The target is 6-carboxy-5,6,7,8-tetrahydropterin synthase from Allofrancisella guangzhouensis, or possibly one domain of it, and our binder is a nanobody.

Target sequence: MNLNSLSTVIELFREDMKFSAAHFTIFSETQRECLHGHNFQVYAIITAPVIGNNLSFDYTICRKEILNLCYSLNERCLMPSKSPYLKIEKQHRCYMIKFDKTKFVLPEEDVLLLPIKNITTEGLAQWFVKTIASNKDFYGLEDAEILTIKIATAPGQYASATVLLKEFN

Starting nanobody: QVQLVESGGGLVQAGGSLRLSCAASGSLFRYNPVGWYRQAPGKQRELVAAISASGRTKYADSVKGRFTISRDNAKNTVYLQMNSLKPGDTAVYYCNLMILGLPDDGAYWGQGTQVTVSS

Predicted structure:
């Protein structure tokens, strides 16, 4: 084993890395869940090389920025702006969101549009990991190798997404 | 969701300084990166400087060492201090949120603030 090639895995499994949001999963052009909410827990797993004095990187920067990302989603009704099954229009200070033969009219401040096709735990994990990786310099991850984001709506039930950070600028 | 209003532009001679301000409404400002962008006539809008929610910064190569971005989360405001201005810095300057993937339909771009640098 070459000690200069060692990597360390840092796991950020903090209780405060969470957000509460409303959503529904869409199954087809005519079937969706009713609108409901979850407390979403977010975990980050980061693989990085050891750079000296048994240190890898400053994960406090990553932790703070992930917390900020969670706060951005908190207390929002999340809607998938890339869904082929929703028609979303902004009218005055409301969003009109049409699915099949029914619609929602929600105040604009209550809604957050995410550029994904479906608000599922796997979709959120993919969105989180890509958002973080695409801005890895803001997250202090310039020298990190692998990022995994896990999203849970209940203990023991997770969806994960993993990226190689070298494939992102 | 967010309204951003730019101010502080004007006419200045080469070598001069200006400080731009971006005042934000809503709660999303303090949790998200903010970028200053510029668009000269006939050119595409380009990122000039960005600052993360916790204060990490990055700059376009053409402005490094001359421009400084900062934020005041208590006032929901981001600043761009522009020193040693050159005629090539002439553009309309805009601020915008960078991360949330909000619709790119102009709802999150204000009218901007004009900066004109005379030789």
């Amino acid at each position: 084993m070459n000690l200069n090639s060692l990597s360390t895995v840092i796991e950020l499994f903090r209780e405060d890395m969470k957000f509460s949001a409303a959503h529904f999963t869409i199954f087809s052009e005519t079937q969706r869940e009713c609108l409901h909410g979850h407390n979403f827990q977010v975990y980050a797993i980061i693989t990085a090389p050891v750079i000296g004095n048994n240190l890898s990187f400053d994960y406090t920067i990553c932790r703070k920025e992930i917390l900020n990302l969670c706060y951005s989603l908190n207390e929002r009704c999340l809607m998938p702006s890339k869904s082929p099954y929703l028609k979303i229009e902004k009218q005055h200070r409301c969003y009109m969101i049409k699915f099949d033969k029914t619609k929602f009219v929600l105040p604009e401040e209550d809604v957050l549009l995410l550029p994904i096709k479906n608000i599922t735990t796997e979709g959120l994990a993919q969105w989180f990991v890509k958002t973080i990786a695409s801005n890895k310099d803001f997250y202090g991850l310039e020298d990190a190798e692998i990022l995994t984001i896990k999203i849970a709506t209940a203990p023991g039930q997770y969806a994960s997404a993993t990226v190689l950070l070298k494939e992102f600028n | 969701q967010v309204q951003l209003v730019e101010s502080g532009g004007g006419l200045v001679q080469a070598g001069g300084s200006l400080r731009l301000s971006c005042a934000a409404s809503g709660s999303l400002f303090r949790y998200n990166p903010v970028g200053w962008y510029r668009q000269a006539p006939g050119k595409q809008r380009e990122l000039v400087a960005a600052i993360s929610a916790s204060g990490r910064t990055k700059y376009a190569d053409s402005v490094k060492g001359r421009f400084t971005i900062s934020r005041d989360n208590a006032k929901n405001t981001v600043y761009l201090q522009m020193n040693s201005l050159k005629p090539g810095d002439t553009a309309v300057y805009y601020c915008n949120l960078m991360i949330l993937g909000l619709p790119d339909d102009g709802a999150y771009w204000g009218q901007g603030t004009q900066v004109t640098v005379s030789s």

We number sequentially along each chain, without an antibody scheme. The site is largely helical. On one side, the target's Glu65 and Phe138 meet the binder's CDR2. Next door, the target's Asn68, Tyr71, Ser72 and Arg76 meet CDR1, while its Trp127 and Thr131 meet CDR3. Every structure and binding effect here comes from computation, not experiment.

## Mutant 1

For Lys58→Asn/Gly101→Asp/Leu102→Asp, the interface is predicted to bind worse than the starting one. In CDR2, position 58 keeps touching the target's Phe138 but gives up a salt bridge to Asp137. In CDR3, neither aspartate finds a firm partner, and Leu100 leaves the target's Trp127. The binder's Gln1 gains hydrogen bonds, apparently too little compensation. We keep the start.

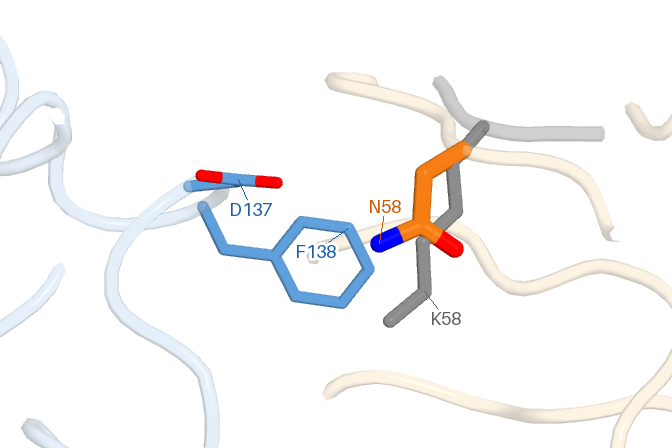
Lys58→Asn beside the target's Asp137 and Phe138, with the old side chain gray, the new one orange and target residues blue. The close-ups each come from a single predicted structure, whose polar contacts are dashed; the text goes by what most predictions agree on, which may be fewer bonds.

## Mutant 2

The complex with Pro33→Val/Ser52→Asn/Ser54→Thr is expected to bind less tightly than the running best. Val33, in CDR1, still rests on the target's Phe138, and both new CDR2 residues still hydrogen-bond to its Glu65. But the pose moves, and the backbone bond from position 54 disappears, along with several neighboring contacts. Perhaps the larger side chains crowd a close fit.

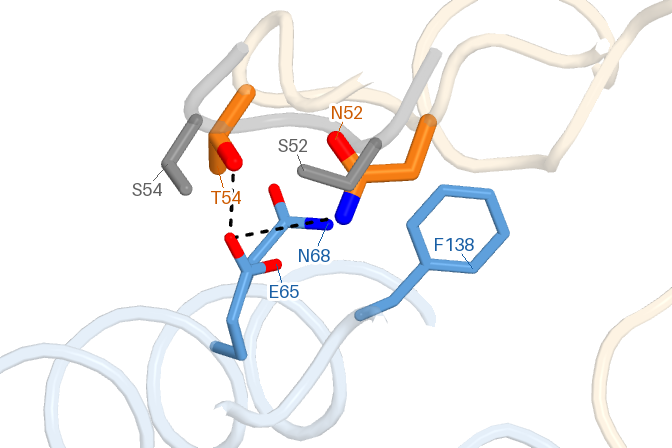
Ser54→Thr and Ser52→Asn with the target's Glu65, Asn68 and Phe138.

## Mutant 3

With Gly101→Ala, the binder appears in the model to bind about as tightly. The glycine only grazes the target's Leu113 and Pro115, and alanine makes no lasting contact, so little is at stake in this pose. The start remains our running best.

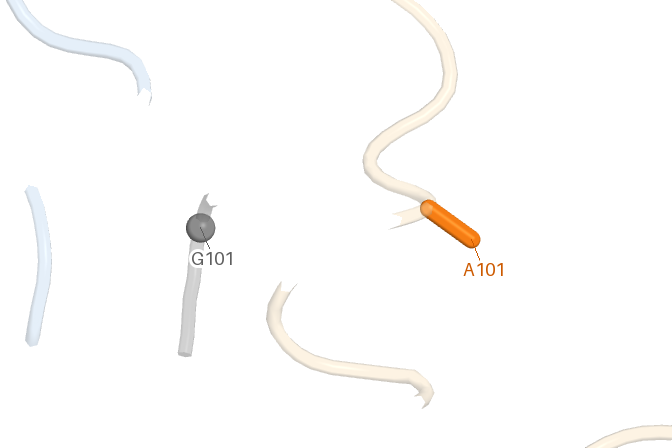
Gly101→Ala, with the old binder overlaid on the new pose and no target residue near enough to draw.

## Mutant 4

After Ser27→Lys/Ser52→Leu/Ser54→Thr, the binder is predicted to hold on far more loosely. Lys27 trades a hydrogen bond to the target's Arg76 for simple packing. Leu52 lies against the target's Glu65 with no hydroxyl to offer it, and Thr54 again lacks the backbone bond. Covering a carboxylate while removing its partners is usually costly, and may be so here.

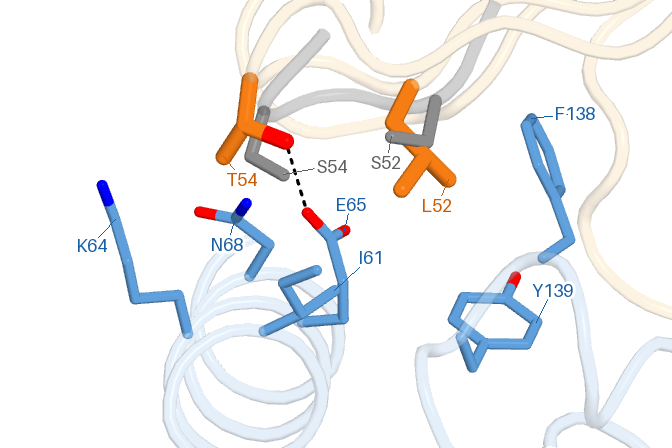
Ser52→Leu and Ser54→Thr among target residues including Glu65, Asn68 and Phe138.

## Mutant 5

The prediction for Leu28→Arg/Gly101→Ala/Leu102→Ser is improved binding. Leu28 rested on the target's Ser72, whereas arginine reaches the backbone of Tyr71 and Asn74 with hydrogen bonds, despite the like charge of Arg76 nearby. Ser102 only brushes the target, and the binder's Ile99 replaces Leu100 against the target's Trp127. Since Ala101 alone made little difference, the other substitutions probably contribute. We carry all three forward.

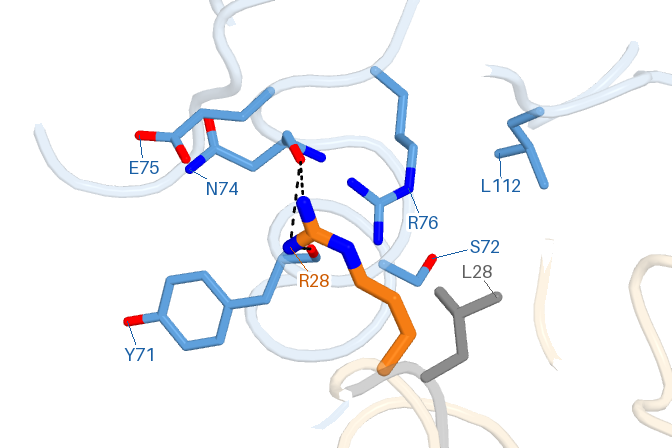
Leu28→Arg near the target's Tyr71, Ser72, Asn74 and Arg76.

## Mutant 6

For Met98→Lys, the modelled interface binds better. Methionine lay against the target's Phe138, while lysine has no stable contact, so the benefit seems indirect. The pose shifts and Arg28 loses its new hydrogen bonds, but Leu100 settles on the target's Leu69, and Ala101 on its Leu112 and Trp127. That hydrophobic seating of CDR3 may explain the gain. This becomes the running best.

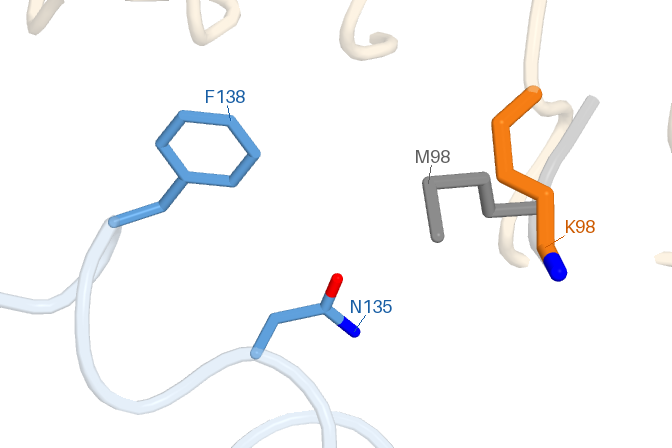
Met98→Lys with the target's Asn135 and Phe138.

## Mutant 7

The complex with Arg28→Ser/Leu100→Ile/Ser102→Ala is predicted to bind far less tightly than the running best. Ser28 has no steady partner, and Ala102 stays peripheral. Ile100 keeps the target's Leu69 and adds Trp127 and Thr131, but the binder's Ala101 loses Trp127. The contacts don't readily explain so large a drop.

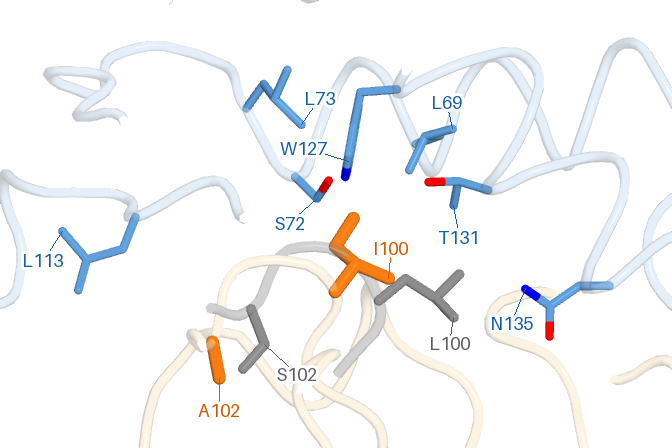
Leu100→Ile and Ser102→Ala amid target residues including Leu69, Leu113, Trp127 and Thr131.

## Mutant 8

With Tyr31→Phe/Ser102→Thr, the modelled binder appears to bind much less tightly. Without its hydroxyl, the CDR1 ring keeps the target's Tyr71 and Ser72 but loses Asn68. Thr102 leans on the target's Pro115, while Leu100 leaves Leu69 and Ala101 leaves Trp127. Two loops are disturbed, and either substitution could be responsible.

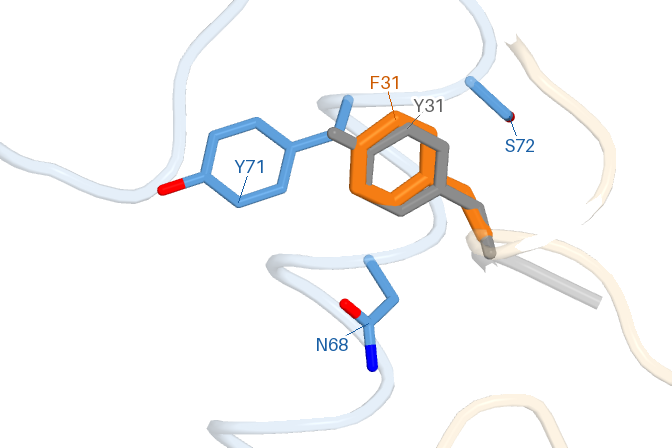
Tyr31→Phe against the target's Asn68, Tyr71 and Ser72.

## Mutant 9

After Arg28→Gly/Pro33→Ile/Leu100→Asn, the binder is expected to hold on more loosely than the running best. Gly28 makes no steady contact, and Ile33 adds the target's Asn135 to Phe138. Asn100 swaps packing on Leu69 for hydrogen bonds to the target's Leu113 and Trp127, and the binder's Pro103 comes off Leu113. Polar bonds may be poor payment for hydrophobic packing here.

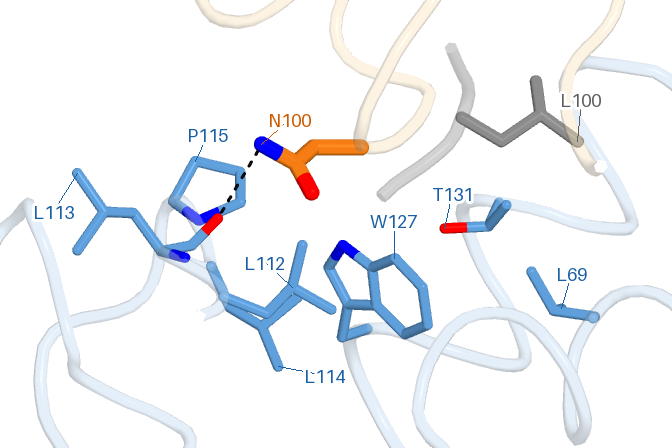
Leu100→Asn among target residues including Leu69, Leu113 and Trp127.

## Mutant 10

The prediction for Tyr31→Leu/Ile51→Ala/Ser102→Met is severely impaired binding. No reliable pose emerges, so we have no new contacts to read. Tyr31 had spanned the target's Asn68, Tyr71 and Ser72, whereas the other two residues hardly met the target. Losing the ring is one suspect, though Ile51 may support CDR2 from within.

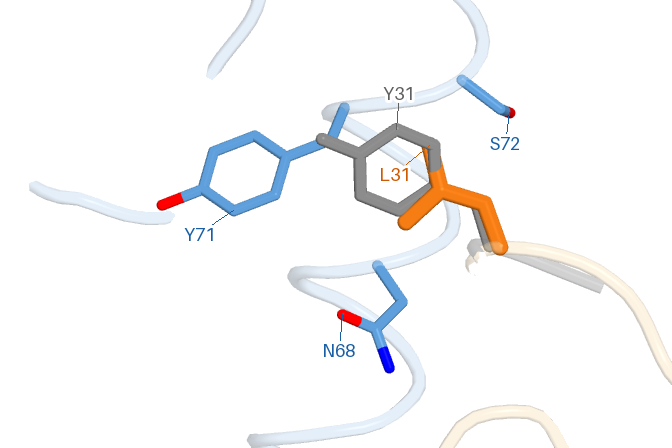
Tyr31→Leu with the target's Asn68, Tyr71 and Ser72.

## Mutant 11

For Leu100→Phe, the interface is computed to bind worse. The pose changes, and the ring lands on the target's Pro115 instead of Leu69. The binder's Ala101 loses both Leu112 and Trp127, and although Arg28 regains a hydrogen bond, Tyr31 loses the target's Asn68. Being hydrophobic seems insufficient at position 100, where shape probably matters too.

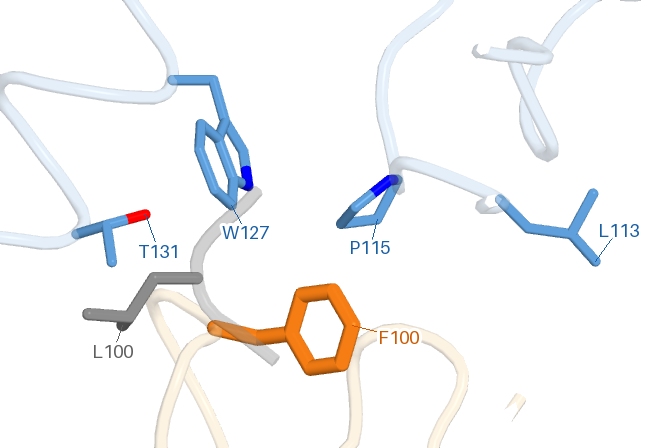
Leu100→Phe near the target's Leu113, Pro115, Trp127 and Thr131, with the old binder overlaid on the new pose.

## Mutant 12

The complex with Ala101→Gly/Ser102→Asp/Pro103→Ile is predicted to bind less tightly than the running best. The binder shifts, and this stretch of CDR3 lets go of the target's Leu112, Trp127 and Leu113, while Leu100 leaves Leu69. Adding a glycine and removing a proline may make the loop too flexible to stay seated.

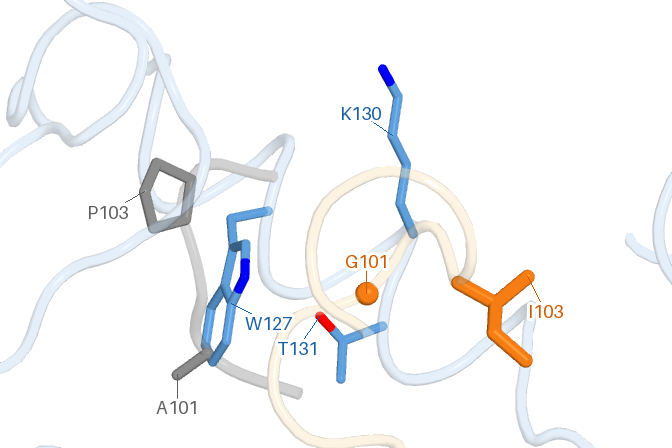
Ala101→Gly and Pro103→Ile near the target's Trp127, Lys130 and Thr131, with the old binder overlaid on the new pose.

## Mutant 13

With Arg56→Ile, the binder appears in the model to bind about as tightly. Isoleucine preserves packing on the target's Ile61 and Phe138, but forfeits the salt bridge to Glu142 and the hydrogen bond to Asp137's backbone. So the nonpolar part of this CDR2 side chain may do most of the work. We keep arginine for now.

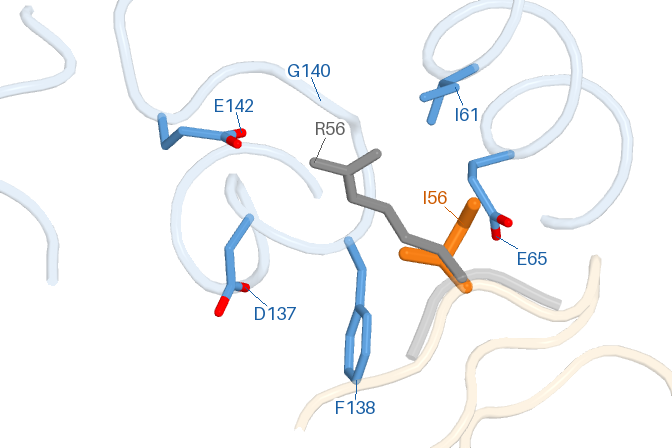
Arg56→Ile among target residues including Ile61, Asp137, Phe138 and Glu142.

## Mutant 14

After Ser52→Gln, the binder is predicted to hold on far more loosely, and it finds no convincing pose. Serine both hydrogen-bonds to the target's Glu65 and touches Phe138. Glutamine can donate hydrogen bonds too, so size is the likelier problem, consistent with the earlier asparagine and leucine mutants.

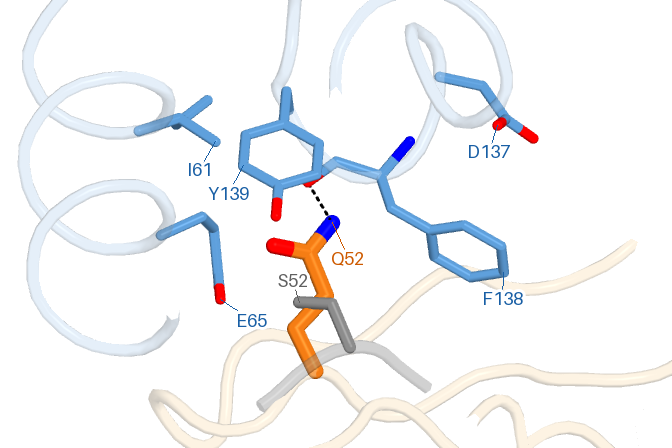
Ser52→Gln among target residues including Glu65 and Phe138.

## Mutant 15

The prediction for Ala50→Gly/Arg56→Lys is improved binding. Gly50 only skims the target's Phe138, where alanine pressed against it. Lys56 keeps all of arginine's contacts, and the binder's Ser54 now reaches the target's Lys64. Trimming side chains may let CDR2 settle more comfortably, though we cannot separate the two effects. Both go into the running best.

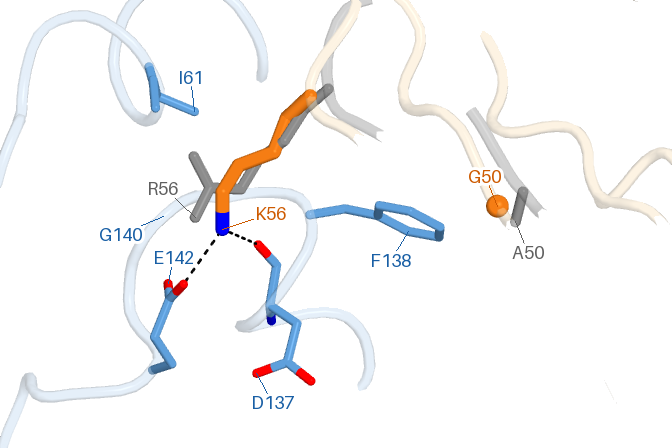
Arg56→Lys and Ala50→Gly around the target's Ile61, Asp137, Phe138 and Glu142.

## Mutant 16

For Ser54→Asp/Lys56→Val, the modelled interface binds worse. Asp54 keeps the backbone bond to the target's Glu65 but replaces a hydrogen-bonding hydroxyl with a like charge. Val56 retains only the target's Phe138, losing the polar contacts and also Ile61, which isoleucine could still reach. Repulsion and lost packing could both contribute.

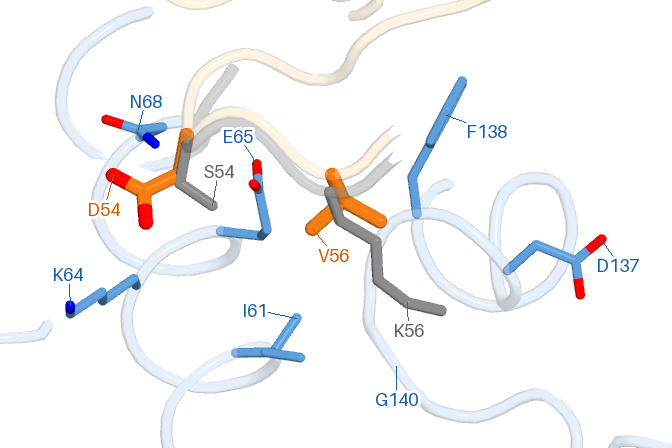
Lys56→Val and Ser54→Asp among target residues including Ile61, Lys64, Glu65 and Phe138.

## Mutant 17

The complex with Tyr31→Met/Ile51→Tyr/Ser102→Pro is expected to bind far less tightly than the running best. No pose can be trusted. We again remove the ring that lay across the target's Asn68, Tyr71 and Ser72, but bulk at position 51 or proline at 102 could also distort the binder's loops.

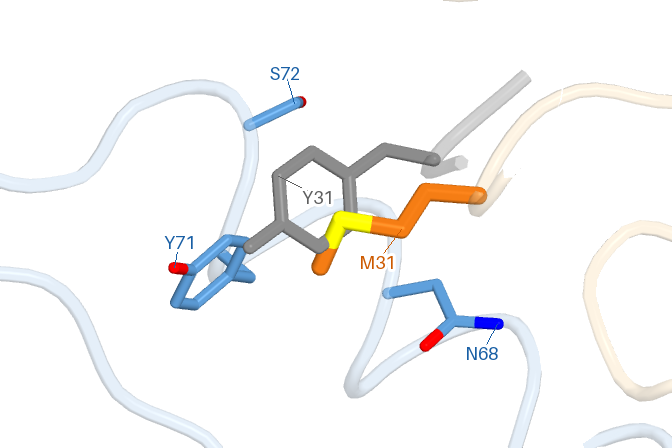
Tyr31→Met with the target's Asn68, Tyr71 and Ser72.

## What the target asks for

The best design overall is mutant 15, carrying Leu28→Arg/Ala50→Gly/Arg56→Lys/Met98→Lys/Gly101→Ala/Leu102→Ser. It is predicted to bind far better than the start, with a confidently modelled interface.

Final nanobody: QVQLVESGGGLVQAGGSLRLSCAASGSRFRYNPVGWYRQAPGKQRELVAGISASGKTKYADSVKGRFTISRDNAKNTVYLQMNSLKPGDTAVYYCNLKILASPDDGAYWGQGTQVTVSS

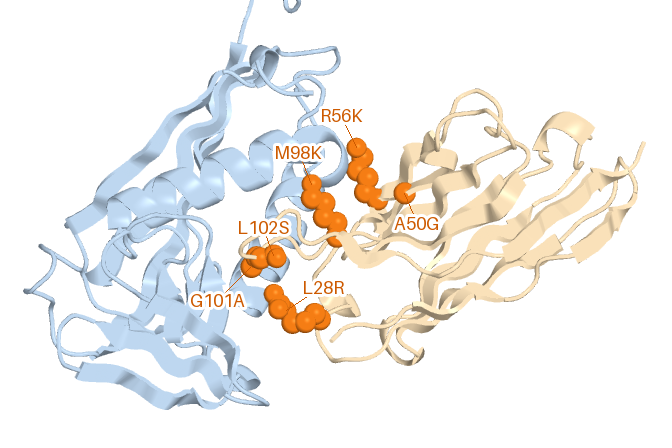
The final complex, with the target pale blue, the binder pale orange and side chains that differ from the start as orange spheres.

In CDR2, the predictions favor small hydrogen-bonding serines at 52 and 54, facing the target's Glu65. Position 56 should reach both Ile61 and Phe138 on the target, with charge apparently optional. Lys56 is favored together with Gly50.

In CDR1, they favor keeping Pro33 on the target's Phe138, Tyr31 along its helix, and Arg28, although these were only ever changed alongside other positions.

In CDR3, they favor Lys98 over methionine, with Leu100 on the target's Leu69 and Thr131, Ala101 on Leu112 and Trp127, and Pro103 on Leu113.

Finally, they argue against enlarging the binder's Ser52, putting negative charge beside the target's Glu65, and any substitution that lifts CDR3 off its hydrophobic patch.